Antibody Fv replacements against a Schistosoma thioredoxin domain-containing protein

The starting design is an antibody Fv that sits across a helix of the target, a thioredoxin domain-containing protein from Schistosoma. Structures and outcomes alike are computed, and no experiment supports them.

Target: MNIRVILCERCGPCKILGPRLENIMKSYMNSVLLAKVDVDQLDTVAEKYKIKVVPTVISIKNGKEIERFEGAKEEEFIRRKIEYVLAHNG

Starting design: VH: EVQLVESGGSVVQPGRALRLSCAASGITYNTVYEYWVRQAPGKGLEWLGVISGTLGKTYYADSVKGRFTISRDNSKNTLYLQMNSLRIEDTAVYYCAKDLVSTGDTFVGNVVWGQGTTVTVSS VL: QSVLTQPRSVSGSPGQSVTISCTGTSSDVGYLGFVSWYQQHPGKAPKFMIYDDSKRASGVPDRFSGSKSGNTASLIISGLQAEDEADYYCSSLGRGMKDVFGGGTQLTVL

Predicted complex (target, then binder):
Amino acid sequence: MNIRVILCERCGPCKILGPRLENIMKSYMNSVLLAKVDVDQLDTVAEKYKIKVVPTVISIKNGKEIERFEGAKEEEFIRRKIEYVLAHNG
Amino acid sequence: EVQLVESGGSVVQPGRALRLSCAASGITYNTVYEYWVRQAPGKGLEWLGVISGTLGKTYYADSVKGRFTISRDNSKNTLYLQMNSLRIEDTAVYYCAKDLVSTGDTFVGNVVWGQGTTVTVSS
Amino acid sequence: QSVLTQPRSVSGSPGQSVTISCTGTSSDVGYLGFVSWYQQHPGKAPKFMIYDDSKRASGVPDRFSGSKSGNTASLIISGLQAEDEADYYCSSLGRGMKDVFGGGTQLTVL
């Protein structure tokens, strides 16, 4: 399972979300790969995923987007979404 | 269709222990979270605790922490609530609920509830 | 400890629309969290209605809708029917992975 975080380095919420995700990933290191993508340097990724708001977190399994959420959500929200995607078989 | 059936509710004296079971059938979904919720007579719903599907980690409401324990036996597809040091205010209908994810190509969340089992704590 | 505030009761006539509110904080109901809605008829188990603020659960008629603004979520029931008379609970995920229910709203169809 891959998590891609679409962010902008100047973004206040992105500065909050990045460290929060790094901490959460400690619980999921064997199951989840985290990749951070700067929207200002990778315009084609933003267009491909139709990014409207940064930060946006996209969960990908077997090359397919399973779930996404926007904003610097609380840790409990993020953990719940990770658990949903890990339980998904498709 | 997933069905949940609670059992083990009875009339017990304060200070006693009781174990509730929640048996699941009709497996077409993966379990994400498994909950216990209670409802005292004439009152609203009270979340008691959860066990996570992936990490197996448990979390409890402050009102029951230290007295209640959630566990599961995946081989029996059964969720348990161990209730110790029961009090009169624990009198309620106890529901299990499961947060499920479809096993198909479309991501669809669903929370399924059992019918409830009644616990009465009285002297 | 998180608290979700709902009105104690609301009422409406058949065919009208009603709104049931659920107020919390930015971390549970607001932008940083999410809300679920449940329906409970007397003597029955709760039924899952709305998740992720506005998504209908499988089999829920489209006359039920969810929205939120600021730290207040709303369950909107249009085309009110007699069978909609029930208790309605909002729910969210609070601090420390502890879910919370609102106090419940009794909907009367007159």

Binder residues carry H: or L: for the heavy or light chain, while target residues have no prefix. Numbering is sequential along each chain. The heavy chain covers the helix from R80 to H88 and reaches the strand residue I66. The light chain covers E76 to K81 and the preceding loop at K73 and E74. Each design is made from, and compared with, the best so far, called the incumbent.

The first design is L:Y31R, in CDR-L1, where the tyrosine rests against G71 and hydrogen-bonds through its backbone to K73. The replacement is expected to reduce affinity. No reliable binding pose emerges, which leaves the cause unclear.

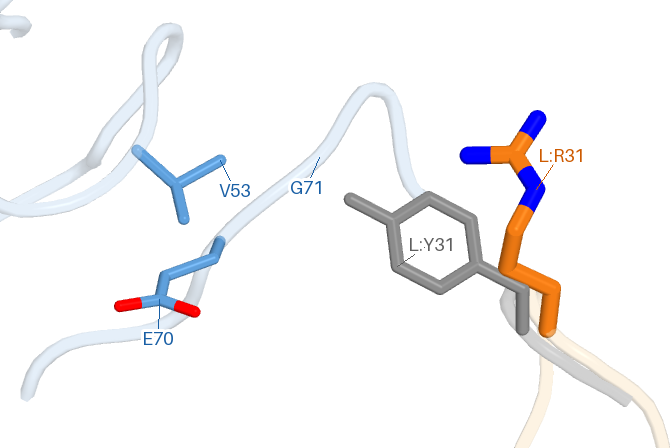
L:Y31R near V53, E70 and G71, with the old side chain gray, the new one orange and target residues blue. Each close-up shows one of several predicted models, with close polar atoms joined by dashes; the text follows the consensus of the predictions, so the two can differ.

L:F34S/L93Y/R95K changes a CDR-L1 phenylalanine lying on F77 and R80, a CDR-L3 leucine on E76 and R80, and an arginine that grazes E76. This design is expected to enhance affinity and becomes the incumbent. L:Y93 spans E76, F77 and R80, L:S34 keeps only F77, and L:K95 remains peripheral. L:M97 gains contact with R80, while H:D99 loses its salt bridge there. The new ring may fill room freed by the serine, though no replacement is isolated.

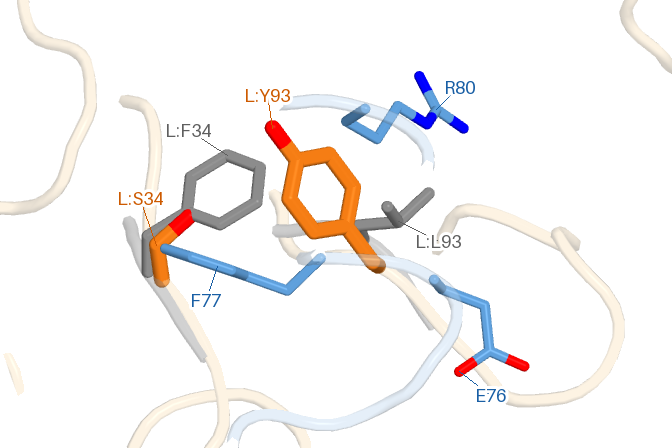
L:L93Y and L:F34S with E76, F77 and R80.

In H:Y33L/T54V with L:K98R, the CDR-H1 tyrosine lies against R80 and E83, the CDR-H2 threonine hydrogen-bonds to E83, and the lysine has no lasting contact. Affinity is expected to stay about the same, so the incumbent stands. H:L33 keeps the same neighbors, H:V54 trades the hydrogen bond for packing on L86 and A87, and the L:R98 backbone bonds to R80. Gains and losses may cancel.

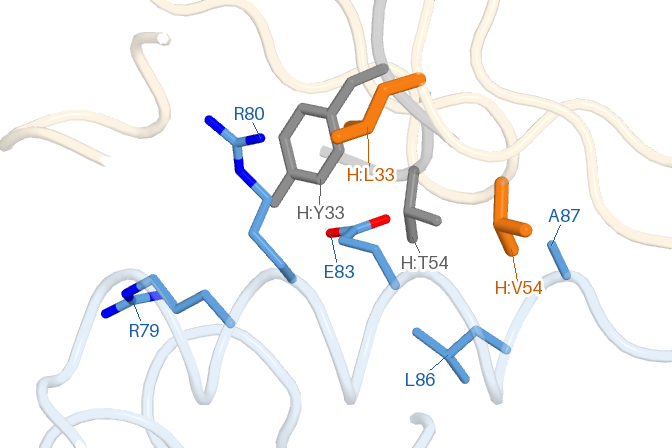
H:Y33L and H:T54V with R79, R80, E83, L86 and A87.

H:Y33D/F107L with L:Y93Q replaces three rings: H:Y33 on R80 and E83, H:F107 of CDR-H3 on Y84 and H88, and L:Y93 on E76, F77 and R80. The combination is expected to reduce affinity. Its placement is uncertain, but lost packing and a new acid beside E83 are plausible costs.

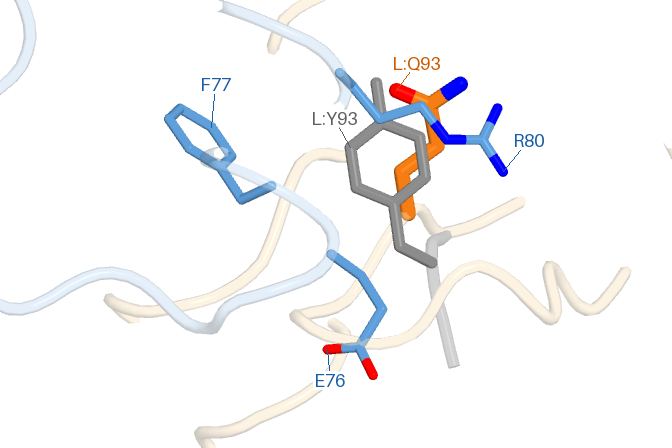
L:Y93Q, overlaid on the incumbent's pose, with E76, F77 and R80.

Next comes H:T54V/G109P with L:Y31R. The threonine bonds to E83, the CDR-H3 glycine has no stable contact, and the tyrosine meets G71 and K73. A large enhancement of affinity is expected, and this is the new incumbent. H:V54 lies against E83 and L86, H:P109 reaches Y84, and L:R31 keeps the backbone bond to K73. H:Y33 and H:S52 now hydrogen-bond to E83, and H:Y33 also touches Y84. Proline may stiffen the loop while adding packing, but the credit is shared. L:Y31R, unfavorable alone in the starting design, is at least tolerated here.

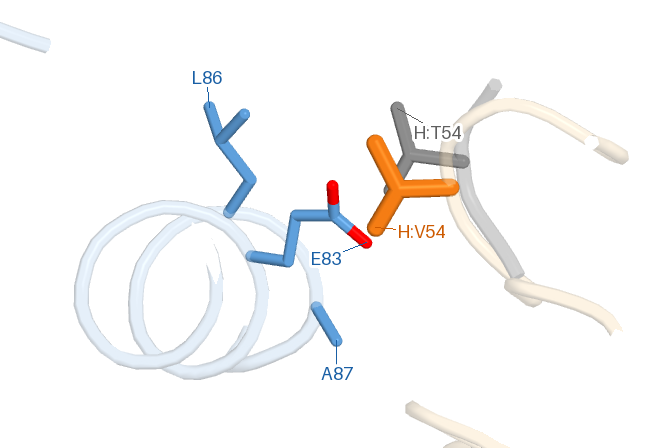
H:T54V with E83, L86 and A87.

H:F107S with L:S27D/R31E alters a phenylalanine now nestled among I66, E67, Y84, V85 and H88, a serine against E74, and the arginine whose backbone bonds to K73. It is expected to reduce affinity sharply. H:S107 touches only Y84, which loses its contacts with H:Y33 and H:D99. L:E31 retains the backbone bond, but L:D27 puts a negative charge beside E74. Lost packing and repulsion probably both contribute.

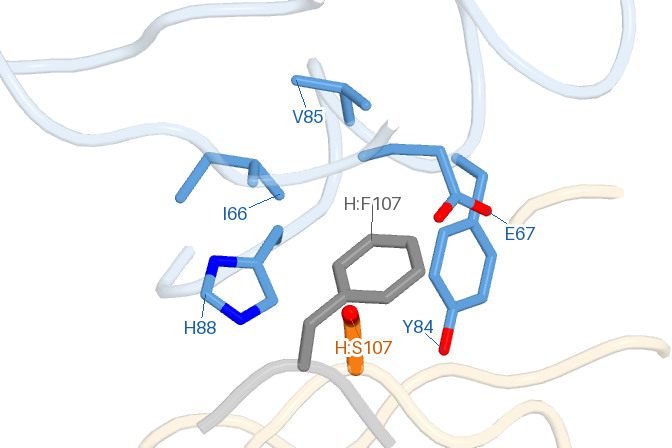
H:F107S with I66, E67, Y84, V85 and H88.

H:F107S alone removes the same ring from between strand and helix. It is expected to reduce affinity, though by less than the previous design. The serine touches H88 and makes a backbone bond to Y84, while neighboring CDR-H3 bonds to H88 and N89 disappear. A small polar side chain apparently cannot cover this largely hydrophobic patch.

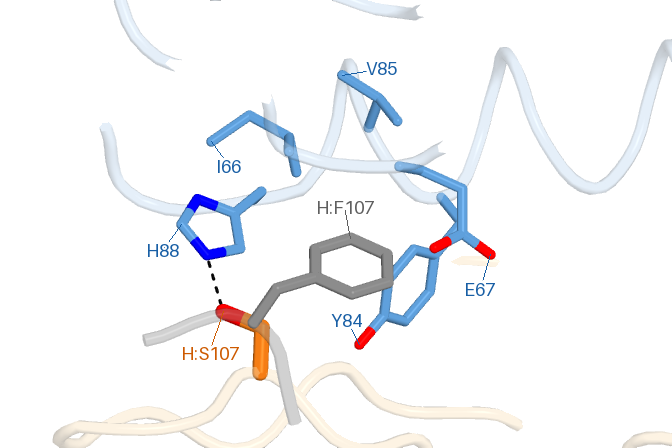
The single replacement H:F107S with I66, E67, Y84, V85 and H88.

H:Y35W with L:K98D/D99S changes two partners of R80, the hydrogen-bonding tyrosine and the salt-bridging aspartate, plus a lysine with no persistent contact. Affinity is expected to be greatly reduced, and the model finds no dependable pose. Stripping polar partners from R80 while adding bulk nearby may be responsible.

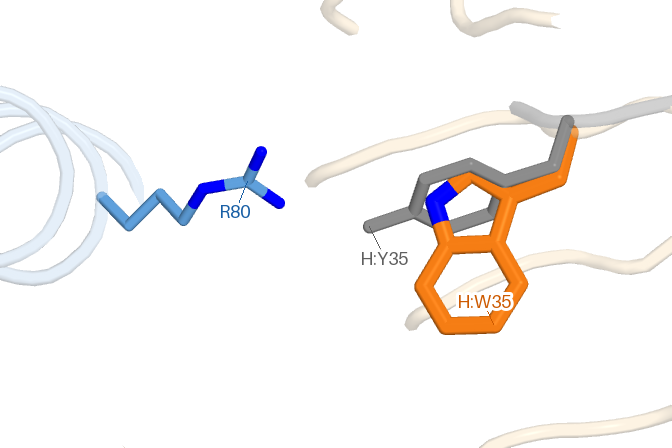
H:Y35W, overlaid on the incumbent's pose, with R80.

In H:L100N with L:R31P/Y93K, the leucine only brushes Y84, the arginine's backbone bonds to K73, and the tyrosine covers F77 and R80. This design is expected to reduce affinity substantially. With no trustworthy pose, reasons are tentative: proline could distort CDR-L1, and lysine brings positive charge toward R80.

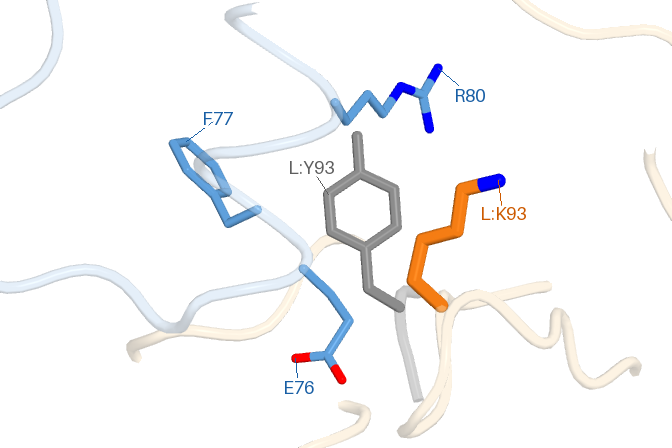
L:Y93K with E76, F77 and R80.

H:S52R with L:Y93P/D99G replaces the serine bonded to E83, the tyrosine over F77 and R80, and the aspartate paired with R80. The expected result is a large reduction in affinity. The complex cannot be modelled with confidence. R80 would lose both a ring and a countercharge, and arginine may not fit the serine's space.

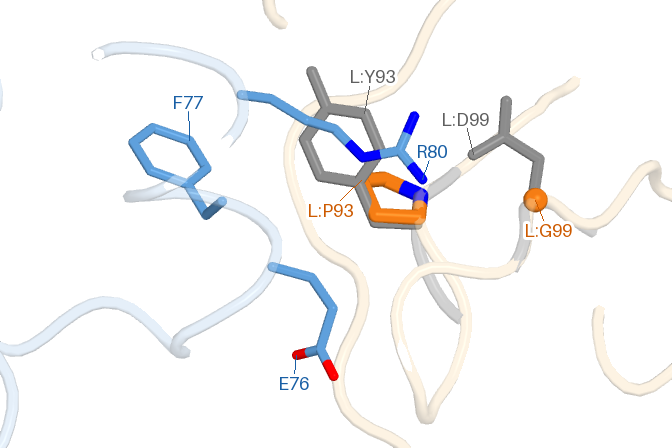
L:Y93P and L:D99G, overlaid on the incumbent's pose, with E76, F77 and R80.

H:V54I/D99Y/F107Y enlarges the valine on E83 and L86, the aspartate that hydrogen-bonds to Y84, and the phenylalanine between I66 and H88. Together these are expected to reduce affinity strongly. No clear pose results, perhaps because the surroundings of Y84 have little spare room.

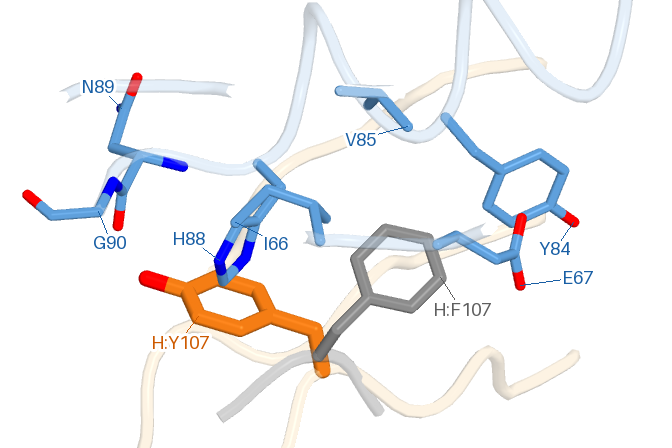
H:F107Y, overlaid on the incumbent's pose, with I66, E67, Y84, V85, H88, N89 and G90.

H:D99F/G104P with L:L32F changes that same aspartate, a CDR-H3 glycine whose backbone bonds to H88 and N89, and a leucine against E74. A steep reduction in affinity is expected. The binding mode is unresolved, but phenylalanine cannot supply the aspartate's hydrogen bond, and proline may disturb the loop's backbone bonds.

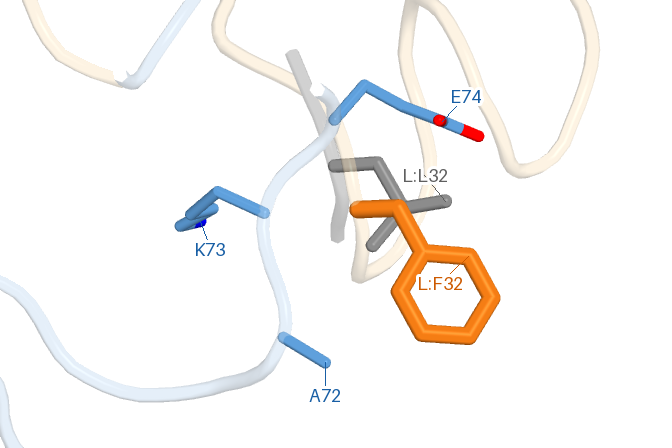
L:L32F with A72, K73 and E74.

H:G53M adds a side chain at a CDR-H2 position with no consistent target contact. It is expected to enhance affinity, and the design becomes the incumbent. The methionine makes no consistent contact either. H:V32 gains A87 and H:V54 gains Y28, while the bonds from H:Y35 to R80 and from H:G104 to N89 are lost. The contacts give no direct explanation, although the loop may settle differently.

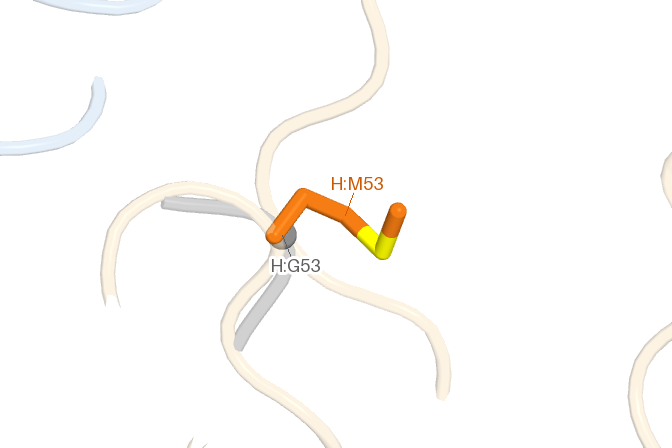
H:G53M, with no target residue near enough to draw.

H:Y33F/L100G with L:K95R changes the tyrosine that lies on R80, E83 and Y84 and hydrogen-bonds to E83, along with residues that skim Y84 and E76. These replacements are expected to reduce affinity. H:F33 keeps the packing but not the bond, the other two stay marginal, and the recently gained A87 and Y28 contacts vanish. The hydroxyl may matter now that it engages E83, which it did not when H:Y33L was tolerated. Glycine could also loosen CDR-H3.

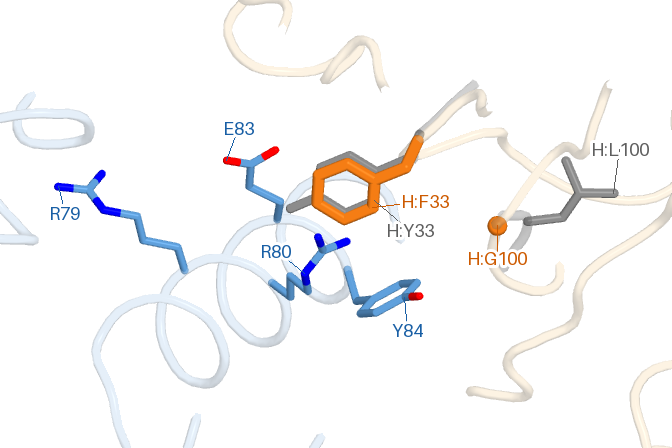
H:Y33F and H:L100G with R79, R80, E83 and Y84.

H:V32L lengthens a CDR-H1 valine seated against E83, Y84 and A87. This single replacement is expected to reduce affinity markedly. Leucine keeps only Y84. H:Y35 regains its bond to R80, but H:Y33 loses Y84 and H:V54 loses Y28 and L86. The larger side chain probably pushes the neighboring residues off the helix.

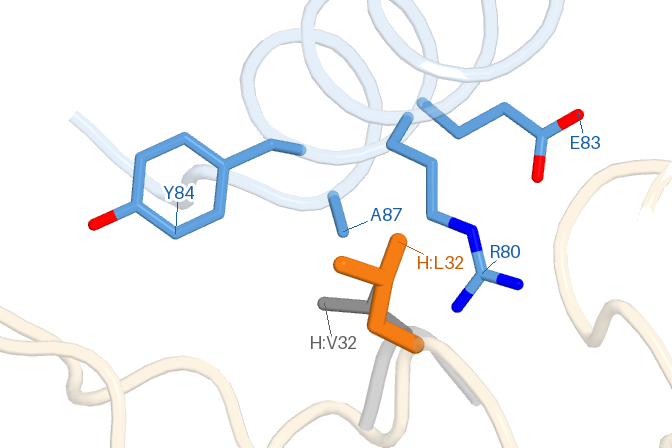
H:V32L with R80, E83, Y84 and A87.

The best design overall carries H:G53M/T54V/G109P and L:Y31R/F34S/L93Y/R95K. Its interface is modelled with confidence, and it is expected to enhance affinity greatly over the start.

Final design: VH: EVQLVESGGSVVQPGRALRLSCAASGITYNTVYEYWVRQAPGKGLEWLGVISMVLGKTYYADSVKGRFTISRDNSKNTLYLQMNSLRIEDTAVYYCAKDLVSTGDTFVPNVVWGQGTTVTVSS VL: QSVLTQPRSVSGSPGQSVTISCTGTSSDVGRLGSVSWYQQHPGKAPKFMIYDDSKRASGVPDRFSGSKSGNTASLIISGLQAEDEADYYCSSYGKGMKDVFGGGTQLTVL

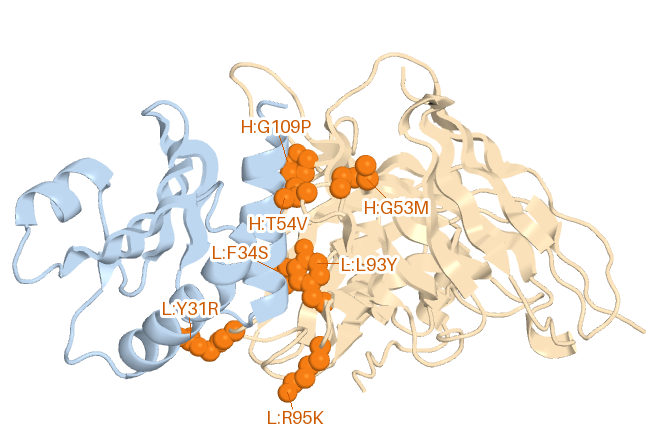
The final complex, with the target pale blue, the binder pale orange and side chains that differ from the start as orange spheres.

The predictions favor a close fit along the helix from E76 to H88. The clearest preferences, from single replacements, are a large hydrophobic ring at H:107 between I66, Y84 and H88, a compact valine at H:32, and methionine over glycine at H:53. Combined replacements suggest further preferences. Y84 suits aspartate at H:99 and proline at H:109. E83 suits hydroxyls at H:33 and H:52, with valine at H:54 beside L86. R80 suits a ring at L:93, paired with a small L:34, and an acid at L:99. The predictions argue against extra bulk at H:32 or H:99, shrinking H:107, removing the partners of R80, and placing acids beside E74 or E83.